# Reading substitutions in a nanobody against a thioredoxin domain-containing protein

The target is a bacterial thioredoxin domain-containing protein.

Target sequence: MPRPSITTIPRYEFVSVTGEHIPVPDEHRLVHLQFRRFAGCPICNLHLRSFAARHDEISAAGIREVAFFHSPADELRTHTSDLPFATIADPNRRYYKEFGVESTPRALLDPRAWPTIVRGVAATATGRFRAPAARPHGGRLGLPADFLIDAGGTVVAAKYGEHADDQWSVDELLELVRRV

Starting nanobody: QVQLVESGGGPVEAGGSLRLSCAASGRTASRYVMAWFRQAPGKEREFLSVLLPGFDNPSIADSVKGRFTMSRDPAKITVYLQMNGLKPEDTAVYYCAAGRTFIPSLRGLESLYDDWGQGTQVTVSS

Predicted starting complex, target first:
Amino acid sequence: MPRPSITTIPRYEFVSVTGEHIPVPDEHRLVHLQFRRFAGCPICNLHLRSFAARHDEISAAGIREVAFFHSPADELRTHTSDLPFATIADPNRRYYKEFGVESTPRALLDPRAWPTIVRGVAATATGRFRAPAARPHGGRLGLPADFLIDAGGTVVAAKYGEHADDQWSVDELLELVRRV
Amino acid sequence: QVQLVESGGGPVEAGGSLRLSCAASGRTASRYVMAWFRQAPGKEREFLSVLLPGFDNPSIADSVKGRFTMSRDPAKITVYLQMNGLKPEDTAVYYCAAGRTFIPSLRGLESLYDDWGQGTQVTVSS
């Protein structure tokens, strides 16, 4: 086989909204870095619930989930306290910029995102999800991105979403891990 | 979709250097995984390099490592291929490509790249 490319990240020590220190790379696990949008985002809620529902399967595959939001930490805690994985507040979008994650009006205008928006709004209206702030920090136009980082800090997969719902499913993540 | 336009190709003598540019138009706010490929006459398209948004270190094919490097202008959606020590076997049409997904073992898989430029000819004389 040709030698794989070497795209690497620096060492980070992230701090979650609960104060947990999270080294990335993680010496013992693959790390799935999820760049999400704002706290209470209906699309993000549906997405992260699908990951929470299969958390044991993801953990058994040797993957640590780490999700970034551009909401302040206090706001993020109220929306994510029941998730089984780490959430990181990045209100200044420092890490979004470092990983090349951006926003665009097209995040919400792409019809591929609309079914998930409708389902997420319905779940919020029926009380399944806590409603987001009316004017969320960092706006509503963020794009998702996903990165898979091995113990050596190598980027072994990345996806830069084209619309608000353009992110890895659990099945896609697990398929990517089988390649590692 | 993004429209990609390559420039900077042309004739060059063996041992010389060229810098290719790939300008993106269409003005999307999205950033792209950007790659360079080339196709010599009668051969399949060959992967050369790829660069992710937010990263400065390109992934470069072994066949050109040490001679070619890739970079981008952080103020623009423009990428460059710096080619040094050019040889007659580097004669090819050079293509810029843009995609949304990066997987190191599949970096040469053309289906990962949604948008392609029309190419720029590089001709290396002996």

All structures and binding effects here are model predictions, so experiments might show something different.

## F102L

Problem: What is your best estimate: does F102L, in the binder's CDR3, strengthen, weaken or preserve binding?

Solution: It weakens it greatly, by this estimate. Binder F102 rests against target T7 and V155 and makes a backbone hydrogen bond with target A158. Leucine keeps the bond but loses the packing, and binder F55 loses touch with target F147 and V155. The larger ring probably fills this site better.

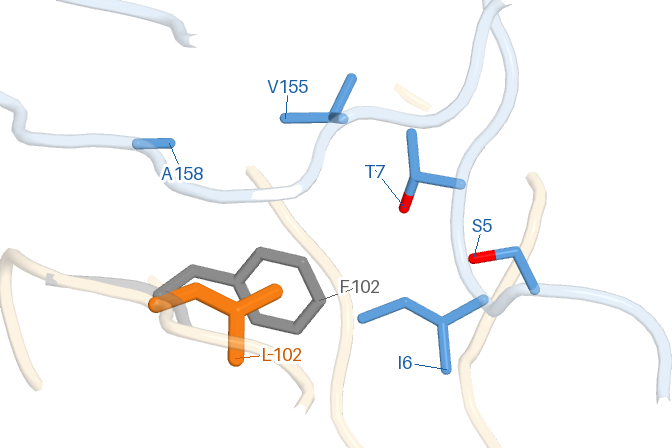
F102L is shown with the old side chain in gray, the new one in orange, and target residues including T7, V155 and A158 in blue. Only one of the repeated predictions is pictured each time, with dashes for its possible hydrogen bonds; the text counts only contacts that most of the models share.

## F102N

Problem: Does F102N hurt the nanobody's binding?

Solution: Yes, predicted binding suffers badly. No reliable bound arrangement emerges, so contacts cannot be compared. A small polar amide is presumably a poor partner for the nonpolar surface around target V155.

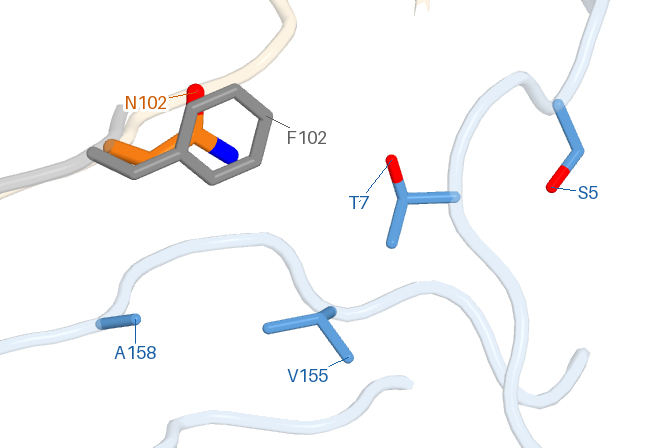
F102N is shown near target T7, V155 and A158.

## T28N

Problem: True or false: T28N, in CDR1, would cost the binder some of its binding.

Solution: False; it gains predicted binding. Binder T28 has no consistent partner, whereas asparagine lies against target S103 and T104 and hydrogen bonds to the latter's backbone and side chain. Binder R31 also gains bonds to the target backbone at V101 and P144. The amide seems well suited to this polar loop. This variant becomes the current lead.

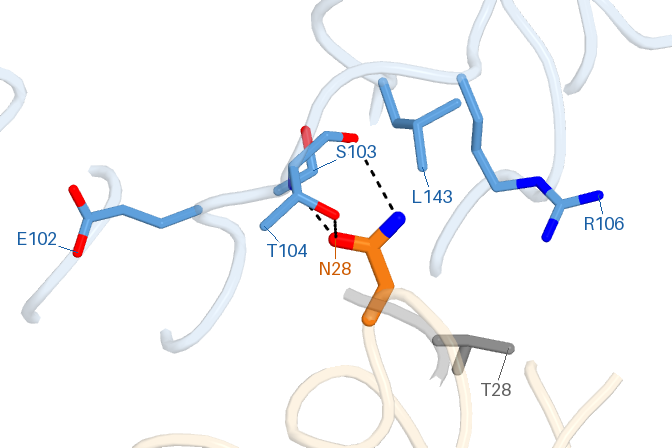
T28N is shown near target E102, S103 and T104.

## R31F

Problem: Estimate whether R31F, in CDR1, improves, impairs or maintains binding.

Solution: It likely impairs it, by this prediction. In the current lead, binder R31 hydrogen bonds to the target backbone at V101, P144 and G161. Phenylalanine touches target G100 and E102, but its ring cannot donate such bonds, which may explain the decline.

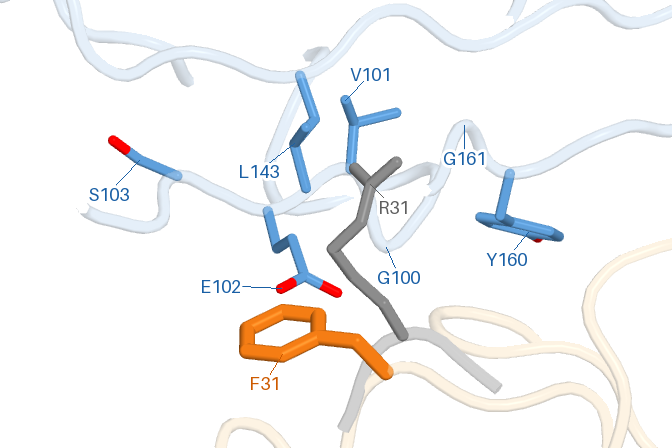
R31F is shown near target G100, V101, E102 and G161.

## F55N

Problem: Does F55N, in CDR2, help or hurt?

Solution: It hurts predicted binding. Binder F55 nestles among target T7, I9, F99, F147 and V155, a mostly hydrophobic patch. Asparagine merely grazes target I6, and is probably too small and polar to replace the ring.

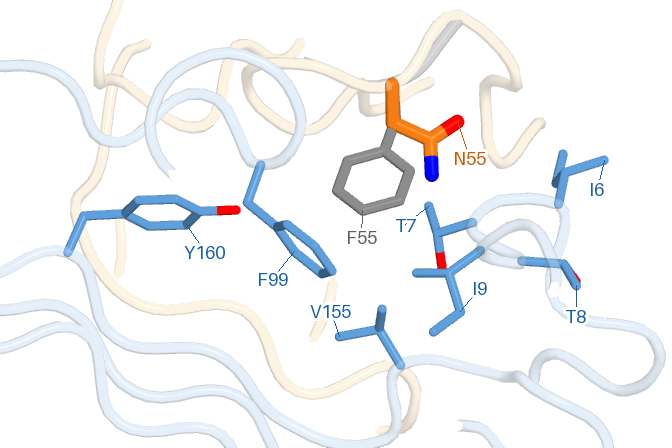
F55N is shown near target I6, I9, F99 and V155.

## F102L alongside T28N

Problem: With T28N in place, would you expect F102L to strengthen, weaken or preserve binding?

Solution: It weakens it sharply, by this estimate. Leucine again holds the backbone bond to target A158 while giving up contact with target V155. The substitution in CDR1 does not appear to make the ring any less necessary.

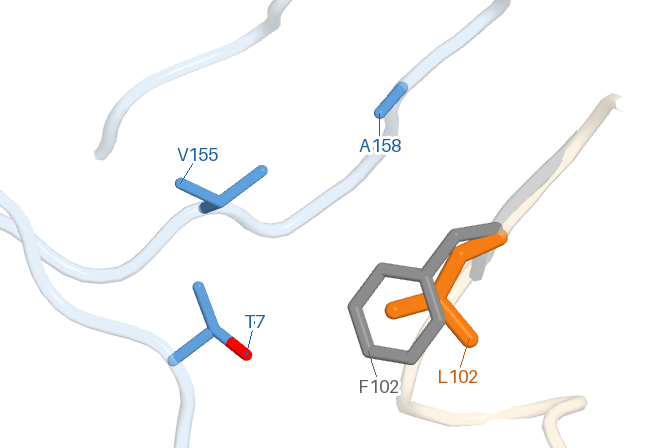
F102L is shown near target T7, V155 and A158.

## G54K

Problem: Does G54K, in CDR2, hurt binding?

Solution: Yes, the predicted loss is large. Binder G54 only brushes target E98, F99 and G100. Lysine settles against target G100, but binder N28 comes away from target S103 and T104. Making room for a side chain here may shift the binder's loops.

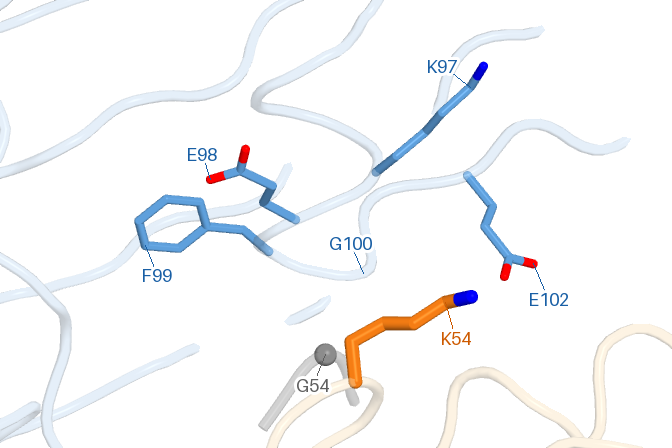
G54K is shown near target E98, F99 and G100.

## G54N

Problem: True or false: G54N would cost the binder some of its binding.

Solution: True, much predicted binding is lost. Asparagine contacts target G100 and adds a hydrogen bond to the backbone of target K97, yet binder N28 and R31 both lose bonds. Since two quite different side chains fare poorly, glycine's small size or backbone freedom probably matters.

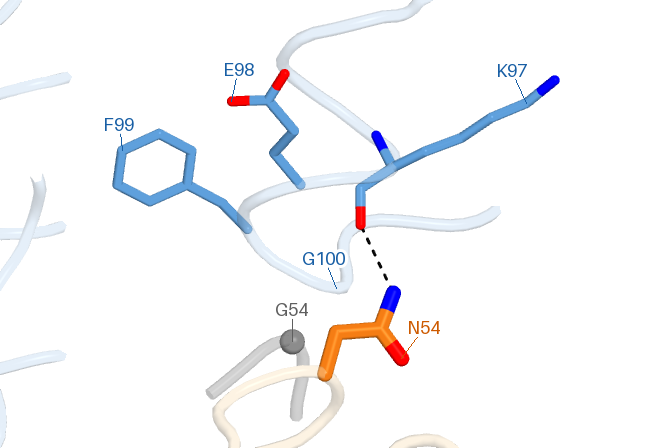
G54N is shown near target K97, E98, F99 and G100.

## R27H

Problem: Estimate whether R27H, in CDR1, improves, impairs or maintains binding.

Solution: It is predicted to impair it. Binder R27 lies against target R106, so removing one of two neighboring positive charges might look attractive. Histidine, however, finds no lasting contact, and binder N28 loses its bonds to target T104. Those losses may outweigh any relief from repulsion.

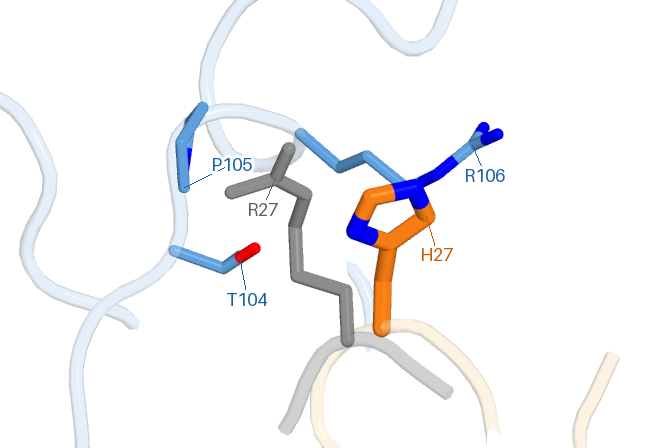
R27H is shown near target T104, P105 and R106.

## L52N

Problem: Does L52N, in CDR2, help or hurt?

Solution: It hurts severely in the prediction. Binder L52 only skims target T7, V155, A158 and Y160, yet with asparagine the complex cannot be modelled with confidence. Such light contacts hardly explain the effect, though leucine may help keep water out of this region.

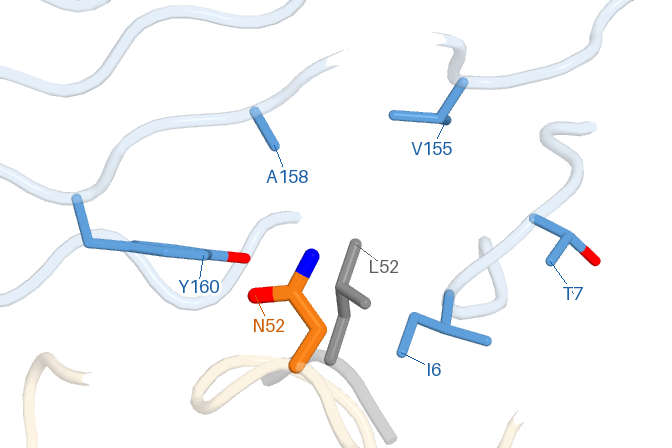
L52N is shown near target T7, V155, A158 and Y160.

## F102P

Problem: What is your best estimate: does F102P strengthen, weaken or preserve binding?

Solution: It weakens it drastically, by this estimate, and the binder's placement becomes uncertain. Proline removes the ring that meets target V155. It also lacks a backbone NH and restricts the chain, which could disrupt pairing with the target strand at A158.

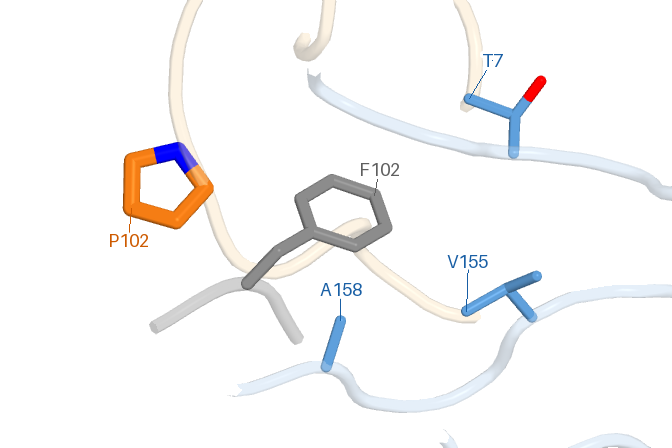
F102P is shown near target T7, V155 and A158.

## P104R

Problem: Does P104R, in CDR3, hurt binding?

Solution: No, it is predicted to help. Binder P104 simply rests on target V156. Arginine keeps that contact, reaches target T154 and forms a backbone hydrogen bond with target V156, plausibly through the NH that proline lacks. The gain therefore need not come from the charge.

Elsewhere, binder framework residue I60 pairs with target S5, while binder N28 and R31 give up some contacts. This variant, carrying T28N and P104R, becomes the current lead.

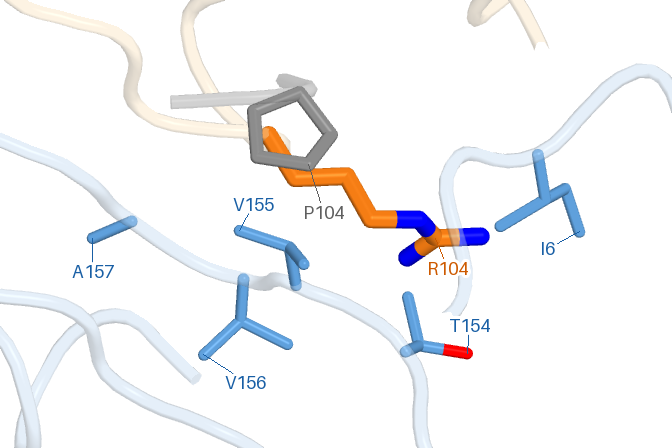
P104R is shown near target T154, V155 and V156.

## R31N

Problem: True or false: R31N would cost the binder some of its binding.

Solution: False; predicted binding is retained. In the current lead, binder R31 touches target E102 and forms a salt bridge with it. Asparagine keeps the contact without the bridge, suggesting that this charge pair adds little. With no clear gain, the substitution is not carried forward.

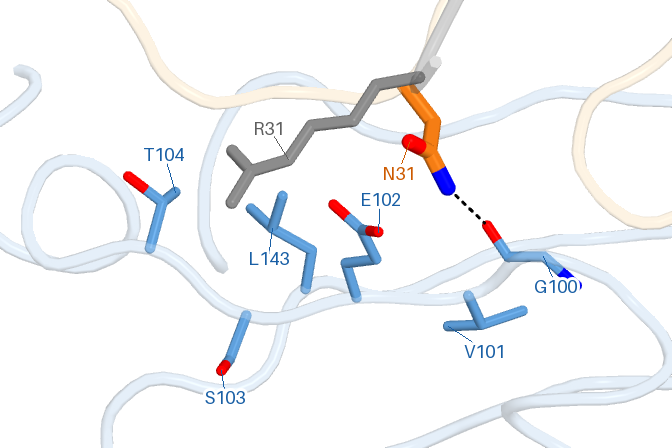
R31N is shown near target V101, E102 and S103.

## L52N alongside T28N and P104R

Problem: Estimate whether L52N improves, impairs or maintains binding in the current lead.

Solution: It is expected to impair it greatly. Binder L52 now leans on target Y160. Asparagine has no stable partner, and the nanobody docks differently, again suggesting that this position needs a hydrophobic side chain.

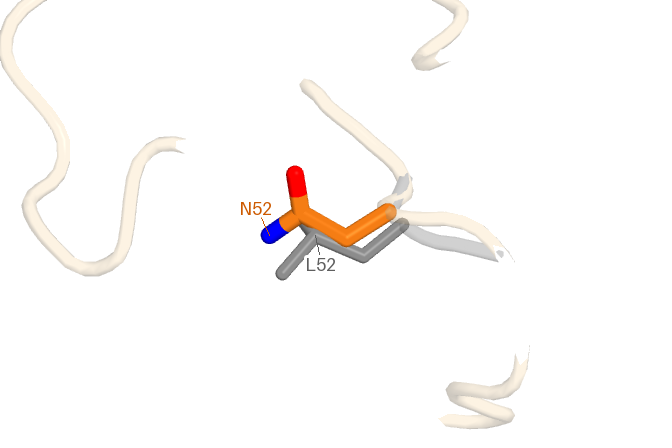
L52N is shown with the old binder laid onto the new pose and no target residue close enough to draw.

## F55H

Problem: Does F55H help or hurt?

Solution: It hurts predicted binding a great deal. Histidine gives up the hydrophobic patch that phenylalanine occupies and scarcely reaches target T7. Binder P53, N57 and I60 also lose backbone hydrogen bonds. Taken with F55N, this suggests that a ring is not enough and that the side chain should be nonpolar.

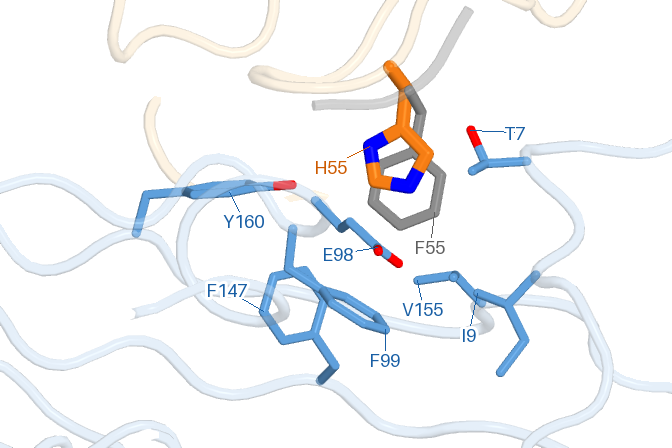
F55H is shown near target T7, I9, F99, F147 and V155.

## L52V

Problem: Would you expect L52V to strengthen, weaken or preserve binding?

Solution: It weakens it, by this estimate, though less than L52N does. Valine still meets target Y160 and adds target T7. Some CDR1 contacts return, while binder I60 and K65 lose interactions with target S5. These mixed changes do not clearly explain the result, but leucine's longer shape may fit better.

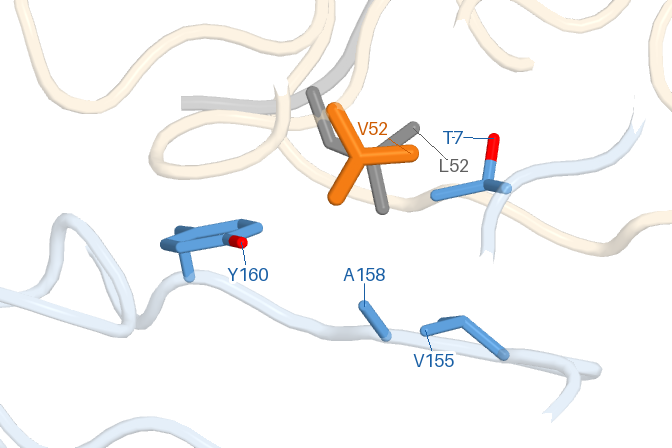
L52V is shown near target T7 and Y160.

## P58Y

Problem: Does P58Y, in CDR2, hurt binding?

Solution: No, predicted binding is essentially unchanged. Proline and tyrosine both pair with target I6 through the backbone, which may be why the side chain matters little. Binder N57 loses its bond to target T7 at no evident cost. The current lead keeps its proline.

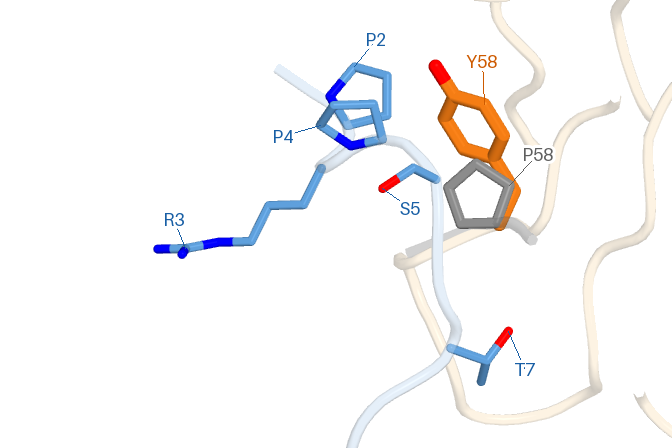
P58Y is shown near target P4, S5 and T7.

## The design with T28N and P104R

The best design overall carries T28N and P104R. It is predicted to bind far better than the starting nanobody, and its interface is modelled with confidence.

Final nanobody: QVQLVESGGGPVEAGGSLRLSCAASGRNASRYVMAWFRQAPGKEREFLSVLLPGFDNPSIADSVKGRFTMSRDPAKITVYLQMNGLKPEDTAVYYCAAGRTFIRSLRGLESLYDDWGQGTQVTVSS

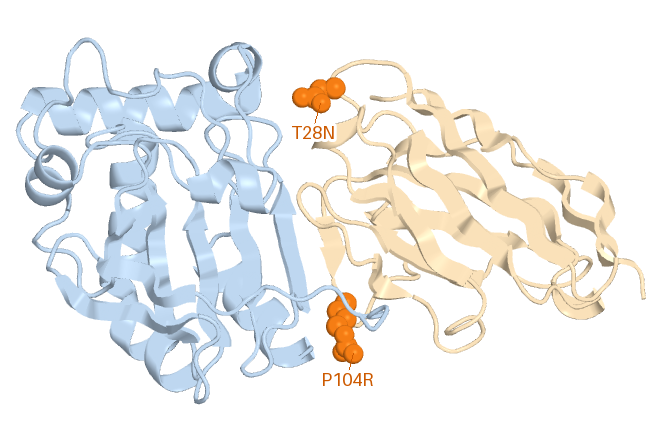
The whole final complex is shown with the target in pale blue, the binder in pale orange, and the T28N and P104R side chains as orange spheres.

## What this target wants from a binder

The predictions favor hydrophobic packing supported by backbone hydrogen bonds. Phenylalanine is preferred at binder position 55, against target I9, F99, F147 and V155, and at position 102, against target V155. Leucine is preferred at binder position 52, beside target Y160, and glycine at 54.

In CDR3, binder R100, F102 and R104 pair with the backbone of the target strand at Y160, A158 and V156, and arginine is favored over proline at 104. In CDR1, the predictions favor arginine at 27 and asparagine at 28, although the contacts first gained by N28 do not persist in the final model. Binder position 31 tolerates asparagine in the final design, and position 58 tolerates tyrosine.

The predictions argue against polar replacements at binder positions 52, 55 and 102, and even against smaller nonpolar ones at 52 and 102. They also disfavor histidine at 27, phenylalanine at 31, and adding a side chain at 54, even one that brings a new hydrogen bond.